# Reshaping a nanobody against a DUF3572 domain-containing protein

A lysine on one of the target's helices offers a binder two things at once: a charged tip for a salt bridge and a long hydrocarbon stem for nonpolar contact. It sits beside a patch of leucines and alanines in a DUF3572 domain-containing protein from Alphaproteobacteria, the target of the 117-residue nanobody described here. All structures and outcomes below were computed, and none was checked by experiment.

Target sequence: MREQGRARDNGPCMVRPDPAPDPETLALMALAYIAGDSDLLERFLALSGLDLEGLKARAQDPNLLGAILDFLLAHEPDLMAFASHSQVLPESIAAARRKLPGAAIID

Starting nanobody: EVQLVESGGGLVQPGGSLRLSCAASGGDIFFFTVGWFRQAPGKEREFVAAISWLERKIAYADSVKGRFTISADNSKNTAYLQMNSLKPEDTAVYYCAKMDGDTADDWGQGTLVTVSS

Structure prediction before any mutation:
């Protein structure tokens, strides 16, 4: 059919950040990705001990953002899925984690 | 899945104003990008505006900048499109959608805006 929803020419849409976004931006992208998948979200909330309100209240906290990236980095299939979805290299995610608070903690 | 319901459309004279609402259920608007699109008769659906609360980003199409304002009220799980200085060329069915990256996944049924004397 003719309306394939591929109007990407000069149409302004929410474009994902450059291939190497700053660490906070990358972590916010990861949070949005996790929140869009009920299984990922439930697992993160369970591991973090947060409820949904607590997550929302801390969404801008660099310590939480570091934990978000740790969650993905701890499970390669989730890491690779996010990296592919966001068109960033997995090593860029690991680099971003090191620039957020708590990176000196040895996992 | 997220369900979106638009409201607030109607008939308005040129120069007038309307506020559209996009009420979400089945998902929390705090975490996803809401986009507004419109489709005039015989034309392709086009982007109007988008807001991501979490990423603190707002974008507008050039044709509506300065006249339209997108916003969100997280306590009501609702996004809004304030449309001022309306022109006949703004006549269209307006849709809101949940955006995932550069794609729109979940669409509302649309609300008609007619700008005519």
């Amino acid at each position: 059919m003719r309306e394939q929803g591929r109007a990407r020419d000069n149409g302004p849409c929410m474009v994902r950040p450059d291939p190497a976004p700053d660490p906070e931006t990358l972590a916010l992208m990861a949070l949005a990705y996790i929140a869009g998948d009920s299984d990922l979200l439930e697992r993160f909330l369970a591991l973090s001990g947060l409820d949904l309100e607590g997550l929302k209240a801390r969404a801008q906290d660099p310590n939480l953002l570091g934990a978000i990236l740790d969650f993905l980095l701890a499970h390669e299939p989730d890491l690779m899925a996010f990296a592919s979805h966001s068109q960033v290299l997995p090593e860029s995610i690991a680099a971003a984690r090191r620039k957020l608070p708590g990176a000196a903690i040895i996992d | 899945e997220v369900q979106l319901v638009e409201s607030g459309g109607g008939l308005v004279q040129p120069g007038g104003s309307l506020r559209l609402s996009c009420a979400a259920s089945g998902g929390d608007i705090f975490f996803f990008t809401v986009g507004w699109f419109r489709q005039a008769p015989g034309k392709e659906r086009e982007f109007v505006a988008a807001i991501s609360w979490l990423e603190r980003k707002i974008a507008y199409a050039d044709s509506v900048k300065g006249r339209f304002t997108i916003s969100a009220d997280n306590s009501k799980n609702t996004a809004y499109l304030q449309m001022n200085s309306l022109k006949p060329e703004d006549t269209a069915v307006y849709y809101c959608a949940k955006m995932d990256g550069d794609t729109a996944d979940d669409w509302g049924q649309g609300t008609l805006v007619t700008v005519s004397s």

Numbering runs sequentially along each chain rather than following an antibody scheme. In the starting model, the nanobody's CDR1 met that lysine, target Lys56, through Asp28, Phe30 and Phe31. Its CDR2 placed Leu54 on the helical surface, while in CDR3, Asp100 hydrogen-bonded to target His85 and Asp102 paired with target Arg8. Each variant was compared with the parent sequence, meaning the best design up to that point.

## Phe30Tyr and Asp102Trp

Combining Phe30Tyr in CDR1 with Asp102Trp in CDR3 gave a variant predicted to bind worse. Phe30 had rested against target Lys56 and Ala59, and Asp102 had formed a salt bridge with target Arg8. Tryptophan cannot supply that charge, but the variant could not be placed reliably on the target, and neither change could be blamed individually.

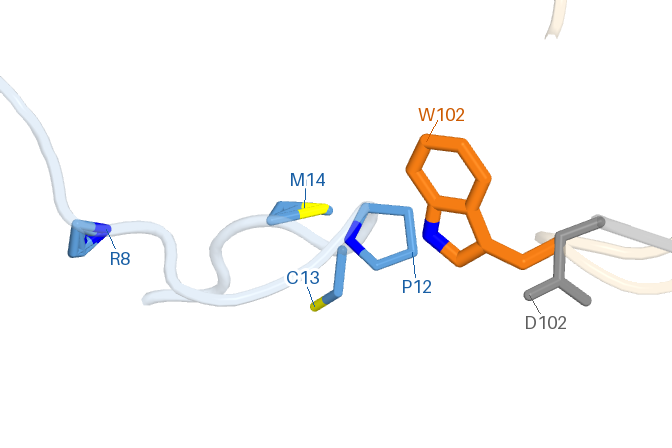
Asp102Trp is shown near target Arg8, Pro12, Cys13 and Met14, with the old side chain in gray, the new one in orange and target residues in blue. Only one of the repeated predictions is pictured each time, with dashes for its possible hydrogen bonds; the text goes by what most predictions agree on, which may be fewer bonds.

## Leu54Val

With Leu54Val in CDR2, the nanobody was predicted to bind worse. Leucine had touched target Leu28, Leu31 and Ala32 while its backbone hydrogen-bonded to target Gln60. No dependable model emerged for valine, which is shorter, branches closer to the backbone and may not have reached this nonpolar patch.

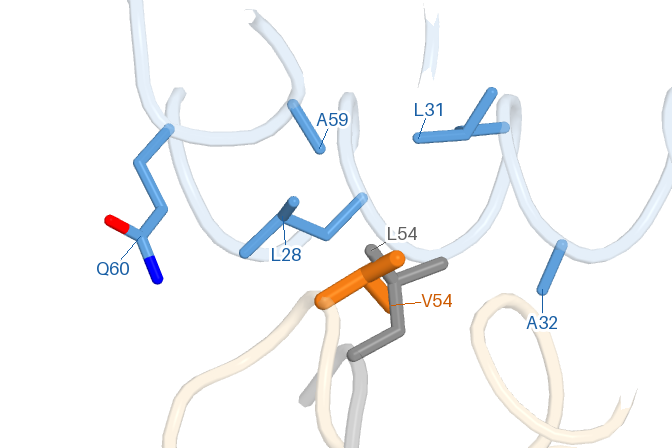
Leu54Val is shown with target Leu28, Leu31, Ala32, Ala59 and Gln60.

## Asp28Tyr and Asp102Trp

The pairing of Asp28Tyr with Asp102Trp was predicted to bind far worse. It removed two salt bridges, from Asp28 to target Lys56 and from Asp102 to target Arg8, and left the binding orientation uncertain. Losing both charge pairs was a plausible cause, although their separate costs were unknown.

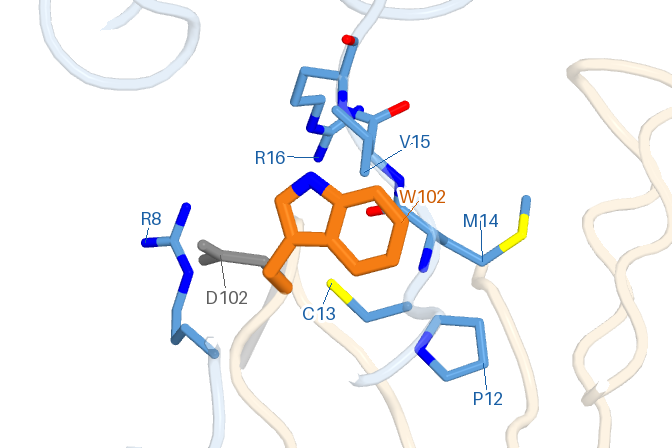
Asp102Trp, from the variant overlaid on the parent's pose, is shown near target Arg8 and Pro12 through Arg16.

## Glu55Met

Glu55Met in CDR2 was predicted to bind better. Glutamate had only grazed target Met29, whereas methionine lay against both Leu28 and Met29 of the target as the nanobody shifted. A flexible, nonpolar side chain probably suited this greasy helix face better than a carboxylate did. The change entered the parent sequence.

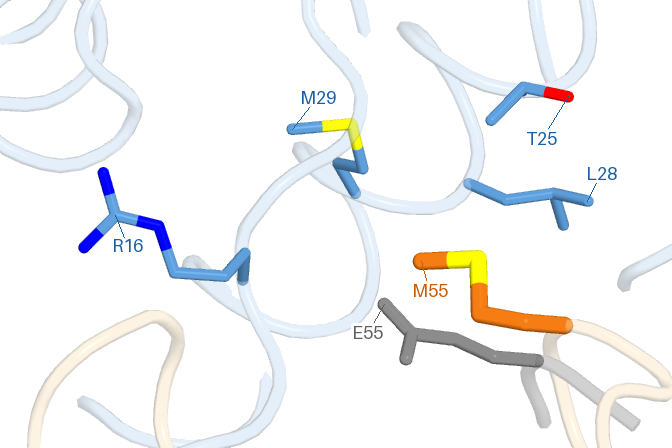
Glu55Met is shown with target Arg16, Thr25, Leu28 and Met29.

## Phe31Tyr

After Phe31Tyr in CDR1, the nanobody was predicted to bind far worse. Phenylalanine had nestled among target Leu31, Ala35, Leu52, Leu55 and Lys56, but the tyrosine variant found no convincing placement. The added hydroxyl may have been hard to accommodate in such nonpolar surroundings.

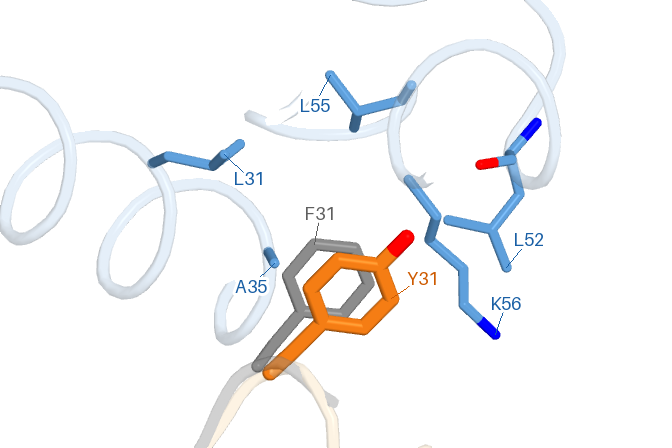
Phe31Tyr, overlaid on the parent's pose, is shown among target Leu31, Ala35, Leu52, Leu55 and Lys56.

## Asp28Thr and Phe31Gly

A variant carrying Asp28Thr and Phe31Gly was predicted to bind far worse. Threonine gave up the charge that had paired with target Lys56, and glycine removed the whole ring from the neighboring leucine-rich pocket. The resulting complex was too uncertain to interpret, and either loss could have mattered.

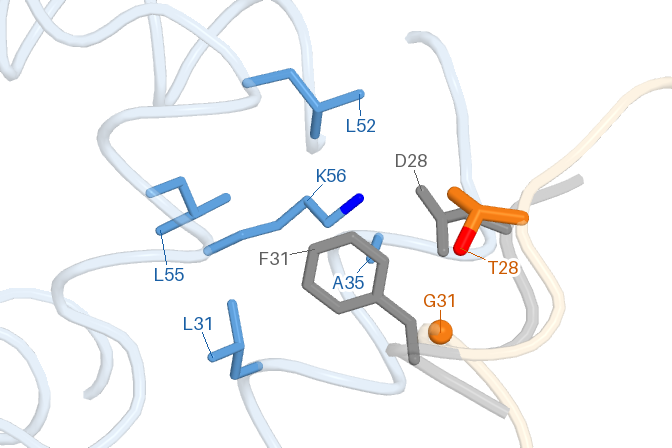
Phe31Gly and Asp28Thr, overlaid on the parent's pose, are shown with target Leu31, Ala35, Leu52, Leu55 and Lys56.

## Asp105Thr

Changing CDR3 by Asp105Thr produced a nanobody predicted to bind better. Neither residue made a consistent contact with the target, so direct contacts did not explain the gain. The nanobody did move, perhaps reflecting an indirect effect on the loop. Thr105 joined Met55 in the parent sequence.

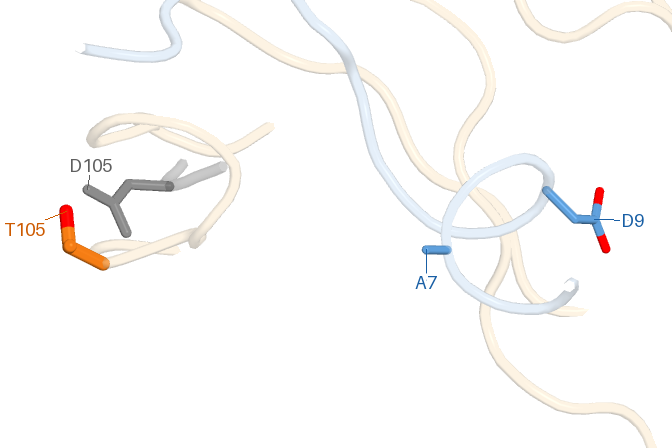
Asp105Thr is shown with target Ala7 and Asp9.

## Leu54Trp

The Leu54Trp variant was predicted to bind far worse. Leucine's fit against target Leu28, Leu31 and Ala32 gave way to a model with no trustworthy orientation. Since the smaller valine had also fared poorly, this spot seemed to select for size and shape as well as hydrophobicity.

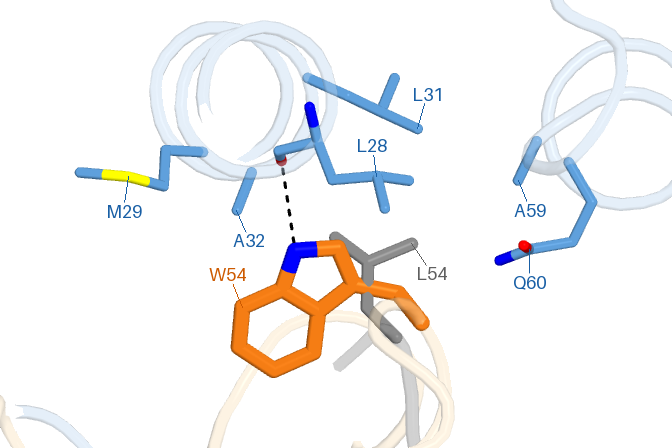
Leu54Trp is shown with target Leu28, Met29, Leu31, Ala32, Ala59 and Gln60.

## Trp53Ser and Gly101Pro

Together, Trp53Ser in CDR2 and Gly101Pro in CDR3 were predicted to bind far better. Position 53 had no lasting target contact before or after. Gly101 had none either, but proline met target Val15. The nanobody also settled differently, bringing its framework Phe47 against target Gly11, its Met55 against target Val15 and its Ala59 against target Pro12.

All these new contacts involved the target's N-terminal loop. Proline may have stiffened CDR3, and serine may have freed space, but their contributions were not separated. Both were carried into the parent sequence.

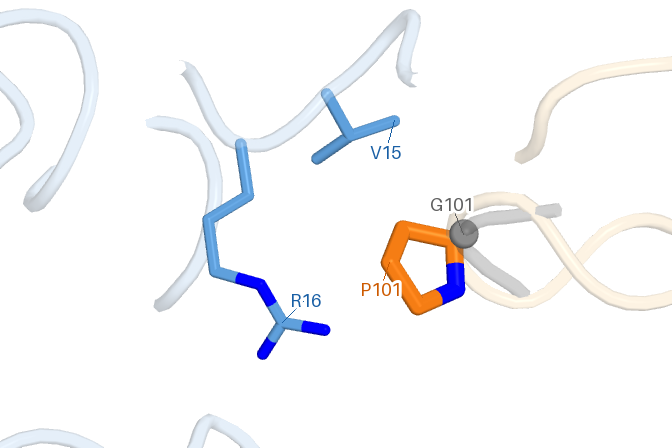
Gly101Pro is shown beside target Val15 and Arg16.

## Arg56Thr

With Arg56Thr in CDR2, the design was predicted to bind far worse. The nanobody's arginine had leaned on target Gln60, and the threonine variant could not be positioned with any certainty. Shorter reach, loss of positive charge or both could have been responsible.

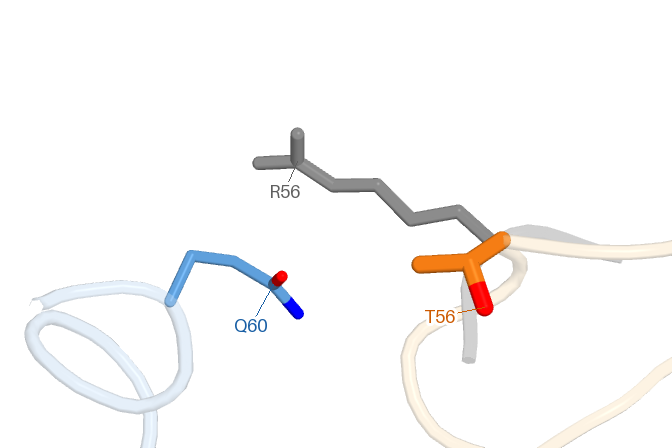
Arg56Thr, overlaid on the parent's pose, is shown near target Gln60.

## Phe30Glu and Asp102Trp

Phe30Glu combined with Asp102Trp was predicted to bind far worse. Where Phe30 had covered target Lys56 and Ala59, glutamate merely brushed the lysine despite its complementary charge. In this parent, Asp102 lay against target Cys13 and made a backbone-to-backbone hydrogen bond with target Gly11. Tryptophan lost that bond and only skimmed target Cys13, Met14 and Pro17.

As the nanobody moved, its Phe47 parted from target Gly11 and Pro12, and its Met55 from target Val15. Every variant containing Trp102 had fared poorly, but always alongside another change.

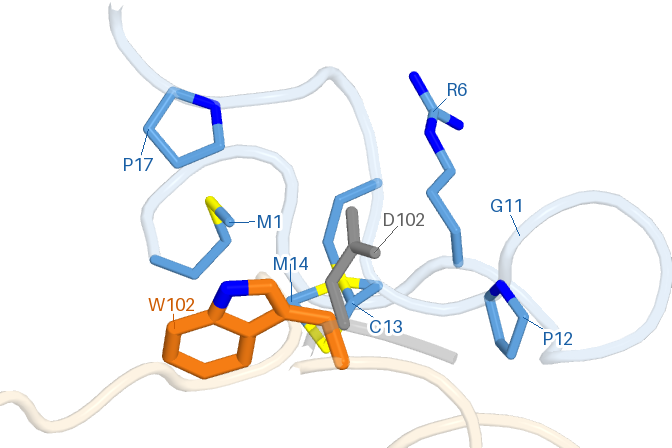
Asp102Trp is shown near target Gly11, Pro12, Cys13, Met14 and Pro17.

## Asp28Tyr

On its own, Asp28Tyr was predicted to bind far worse. Tyrosine traded the salt bridge with target Lys56 for contact with target Leu52. The nanobody shifted, and its Phe47, Met55 and Lys57 lost touch with target Gly11, Val15 and Met14, respectively. The charge pair therefore appeared to help orient the whole binder.

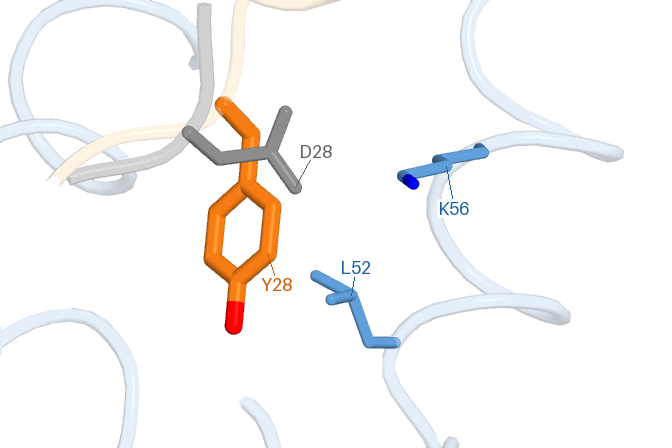
Asp28Tyr is shown with target Leu52 and Lys56.

## Ala104His

Ala104His in CDR3 yielded a variant predicted to bind worse. Alanine had made glancing contact with target Asp9, while histidine found no regular partner. The nanobody's position changed and its Met55 slipped off target Val15, suggesting that the larger side chain disturbed the fit indirectly.

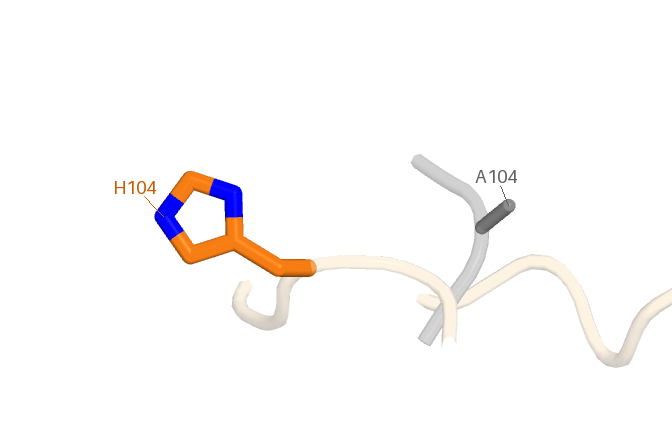
Ala104His is shown with the parent overlaid on the variant's pose and no target residue close enough to draw.

## Phe30Tyr and Phe31Trp

The double change Phe30Tyr and Phe31Trp was predicted to bind worse. Trp31 kept the same target neighbors as phenylalanine, but Tyr30 retained only target Lys56 and lost target Ala59. The nanobody's own Ala59 also left target Pro12. The pocket could apparently admit a larger ring, though which change caused the decline remained unresolved.

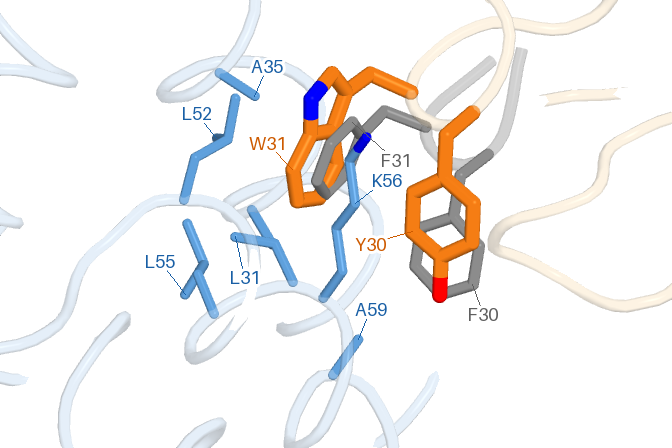
Phe31Trp and Phe30Tyr are shown with target Leu31, Ala35, Leu52, Leu55, Lys56 and Ala59.

## Phe31Ile

With Phe31Ile, the nanobody was predicted to bind far worse. Isoleucine touched only target Ala32 and Ala35, giving up the ring's contacts with target Leu31, Leu52, Leu55 and Lys56. In the shifted complex, the nanobody's Asp28 gained packing against target Lys56 and its Arg56 hydrogen-bonded to target Gln60, while its Lys57 left target Met14. Those gains did not compensate, probably because isoleucine filled the pocket less completely than a broad ring.

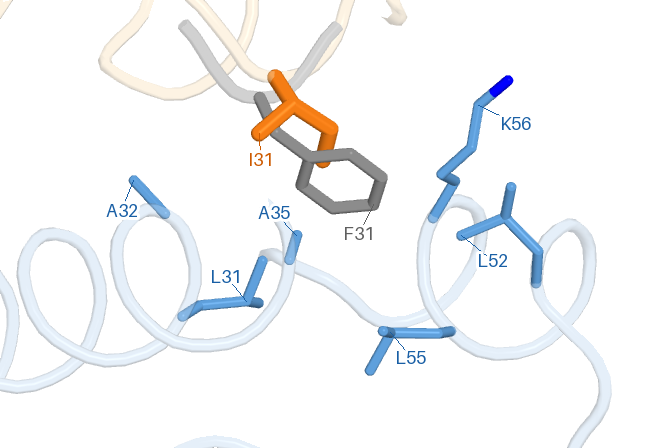
Phe31Ile is shown among target Leu31, Ala32, Ala35, Leu52, Leu55 and Lys56.

## Arg56Lys

The Arg56Lys variant was predicted to bind about as well as the parent. Lysine rested against target Gln60 as arginine had. Set beside the threonine result, this suggested that a long, positive side chain was enough. The parent sequence kept arginine.

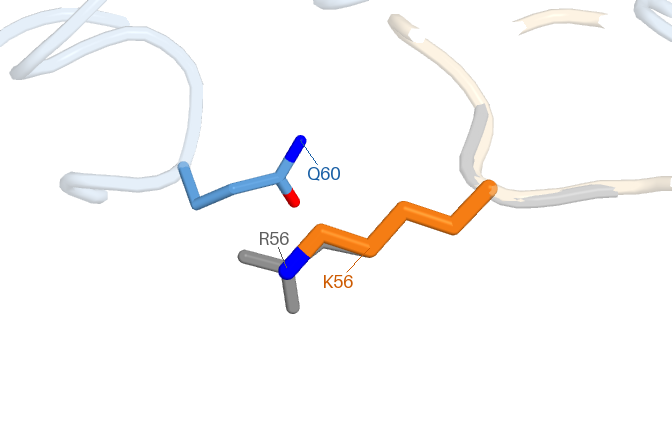
Arg56Lys is shown beside target Gln60.

## The resulting nanobody

The best design carried Trp53Ser, Glu55Met, Gly101Pro and Asp105Thr. It was predicted to bind far better than the starting nanobody, with a confidently modelled interface.

Final sequence: EVQLVESGGGLVQPGGSLRLSCAASGGDIFFFTVGWFRQAPGKEREFVAAISSLMRKIAYADSVKGRFTISADNSKNTAYLQMNSLKPEDTAVYYCAKMDPDTATDWGQGTLVTVSS

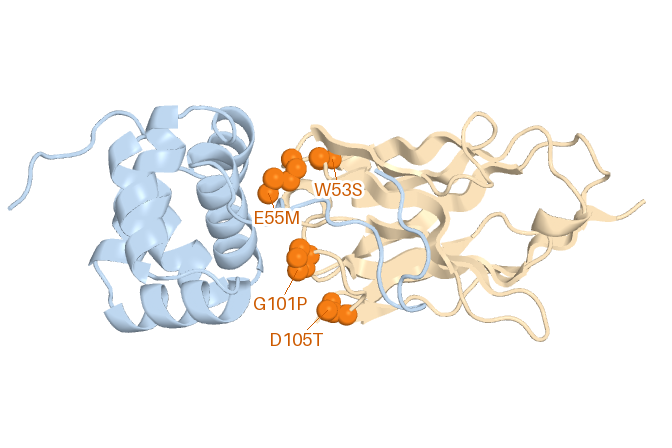
The whole final complex is shown with the target in pale blue, the nanobody in pale orange and the changed side chains as orange spheres.

## What the predictions favor at this site

On the target's helices, the predictions favored an acidic residue at binder position 28 to pair with target Lys56, and phenylalanine at 31 to fill the adjoining pocket. Phenylalanine also remained at 30, though it was never changed alone. In CDR2 they favored leucine at 54, a flexible nonpolar methionine at 55 against target Leu28 and Met29, and arginine or lysine at 56 beside target Gln60.

The target's N-terminal loop supplied the other part of the modelled interface. It met the binder's framework aromatics Phe37, Phe47 and Trp107, along with Thr33, Lys57, Ala59 and the CDR3 residues Pro101, Asp102 and Thr103. Binder Asp100 kept its hydrogen bond to target His85. Serine at 53 and proline at 101 were favored as a pair, and threonine at 105 helped without a steady contact.

The predictions argued against removing the charge at binder position 28, putting a hydroxyl-bearing or non-aromatic side chain at 31, resizing 54, shortening 56 to threonine or enlarging 104 to histidine, and they gave no support to tryptophan at 102. Overall, they favored side chains that fit the helical patch closely while keeping the target's loop engaged.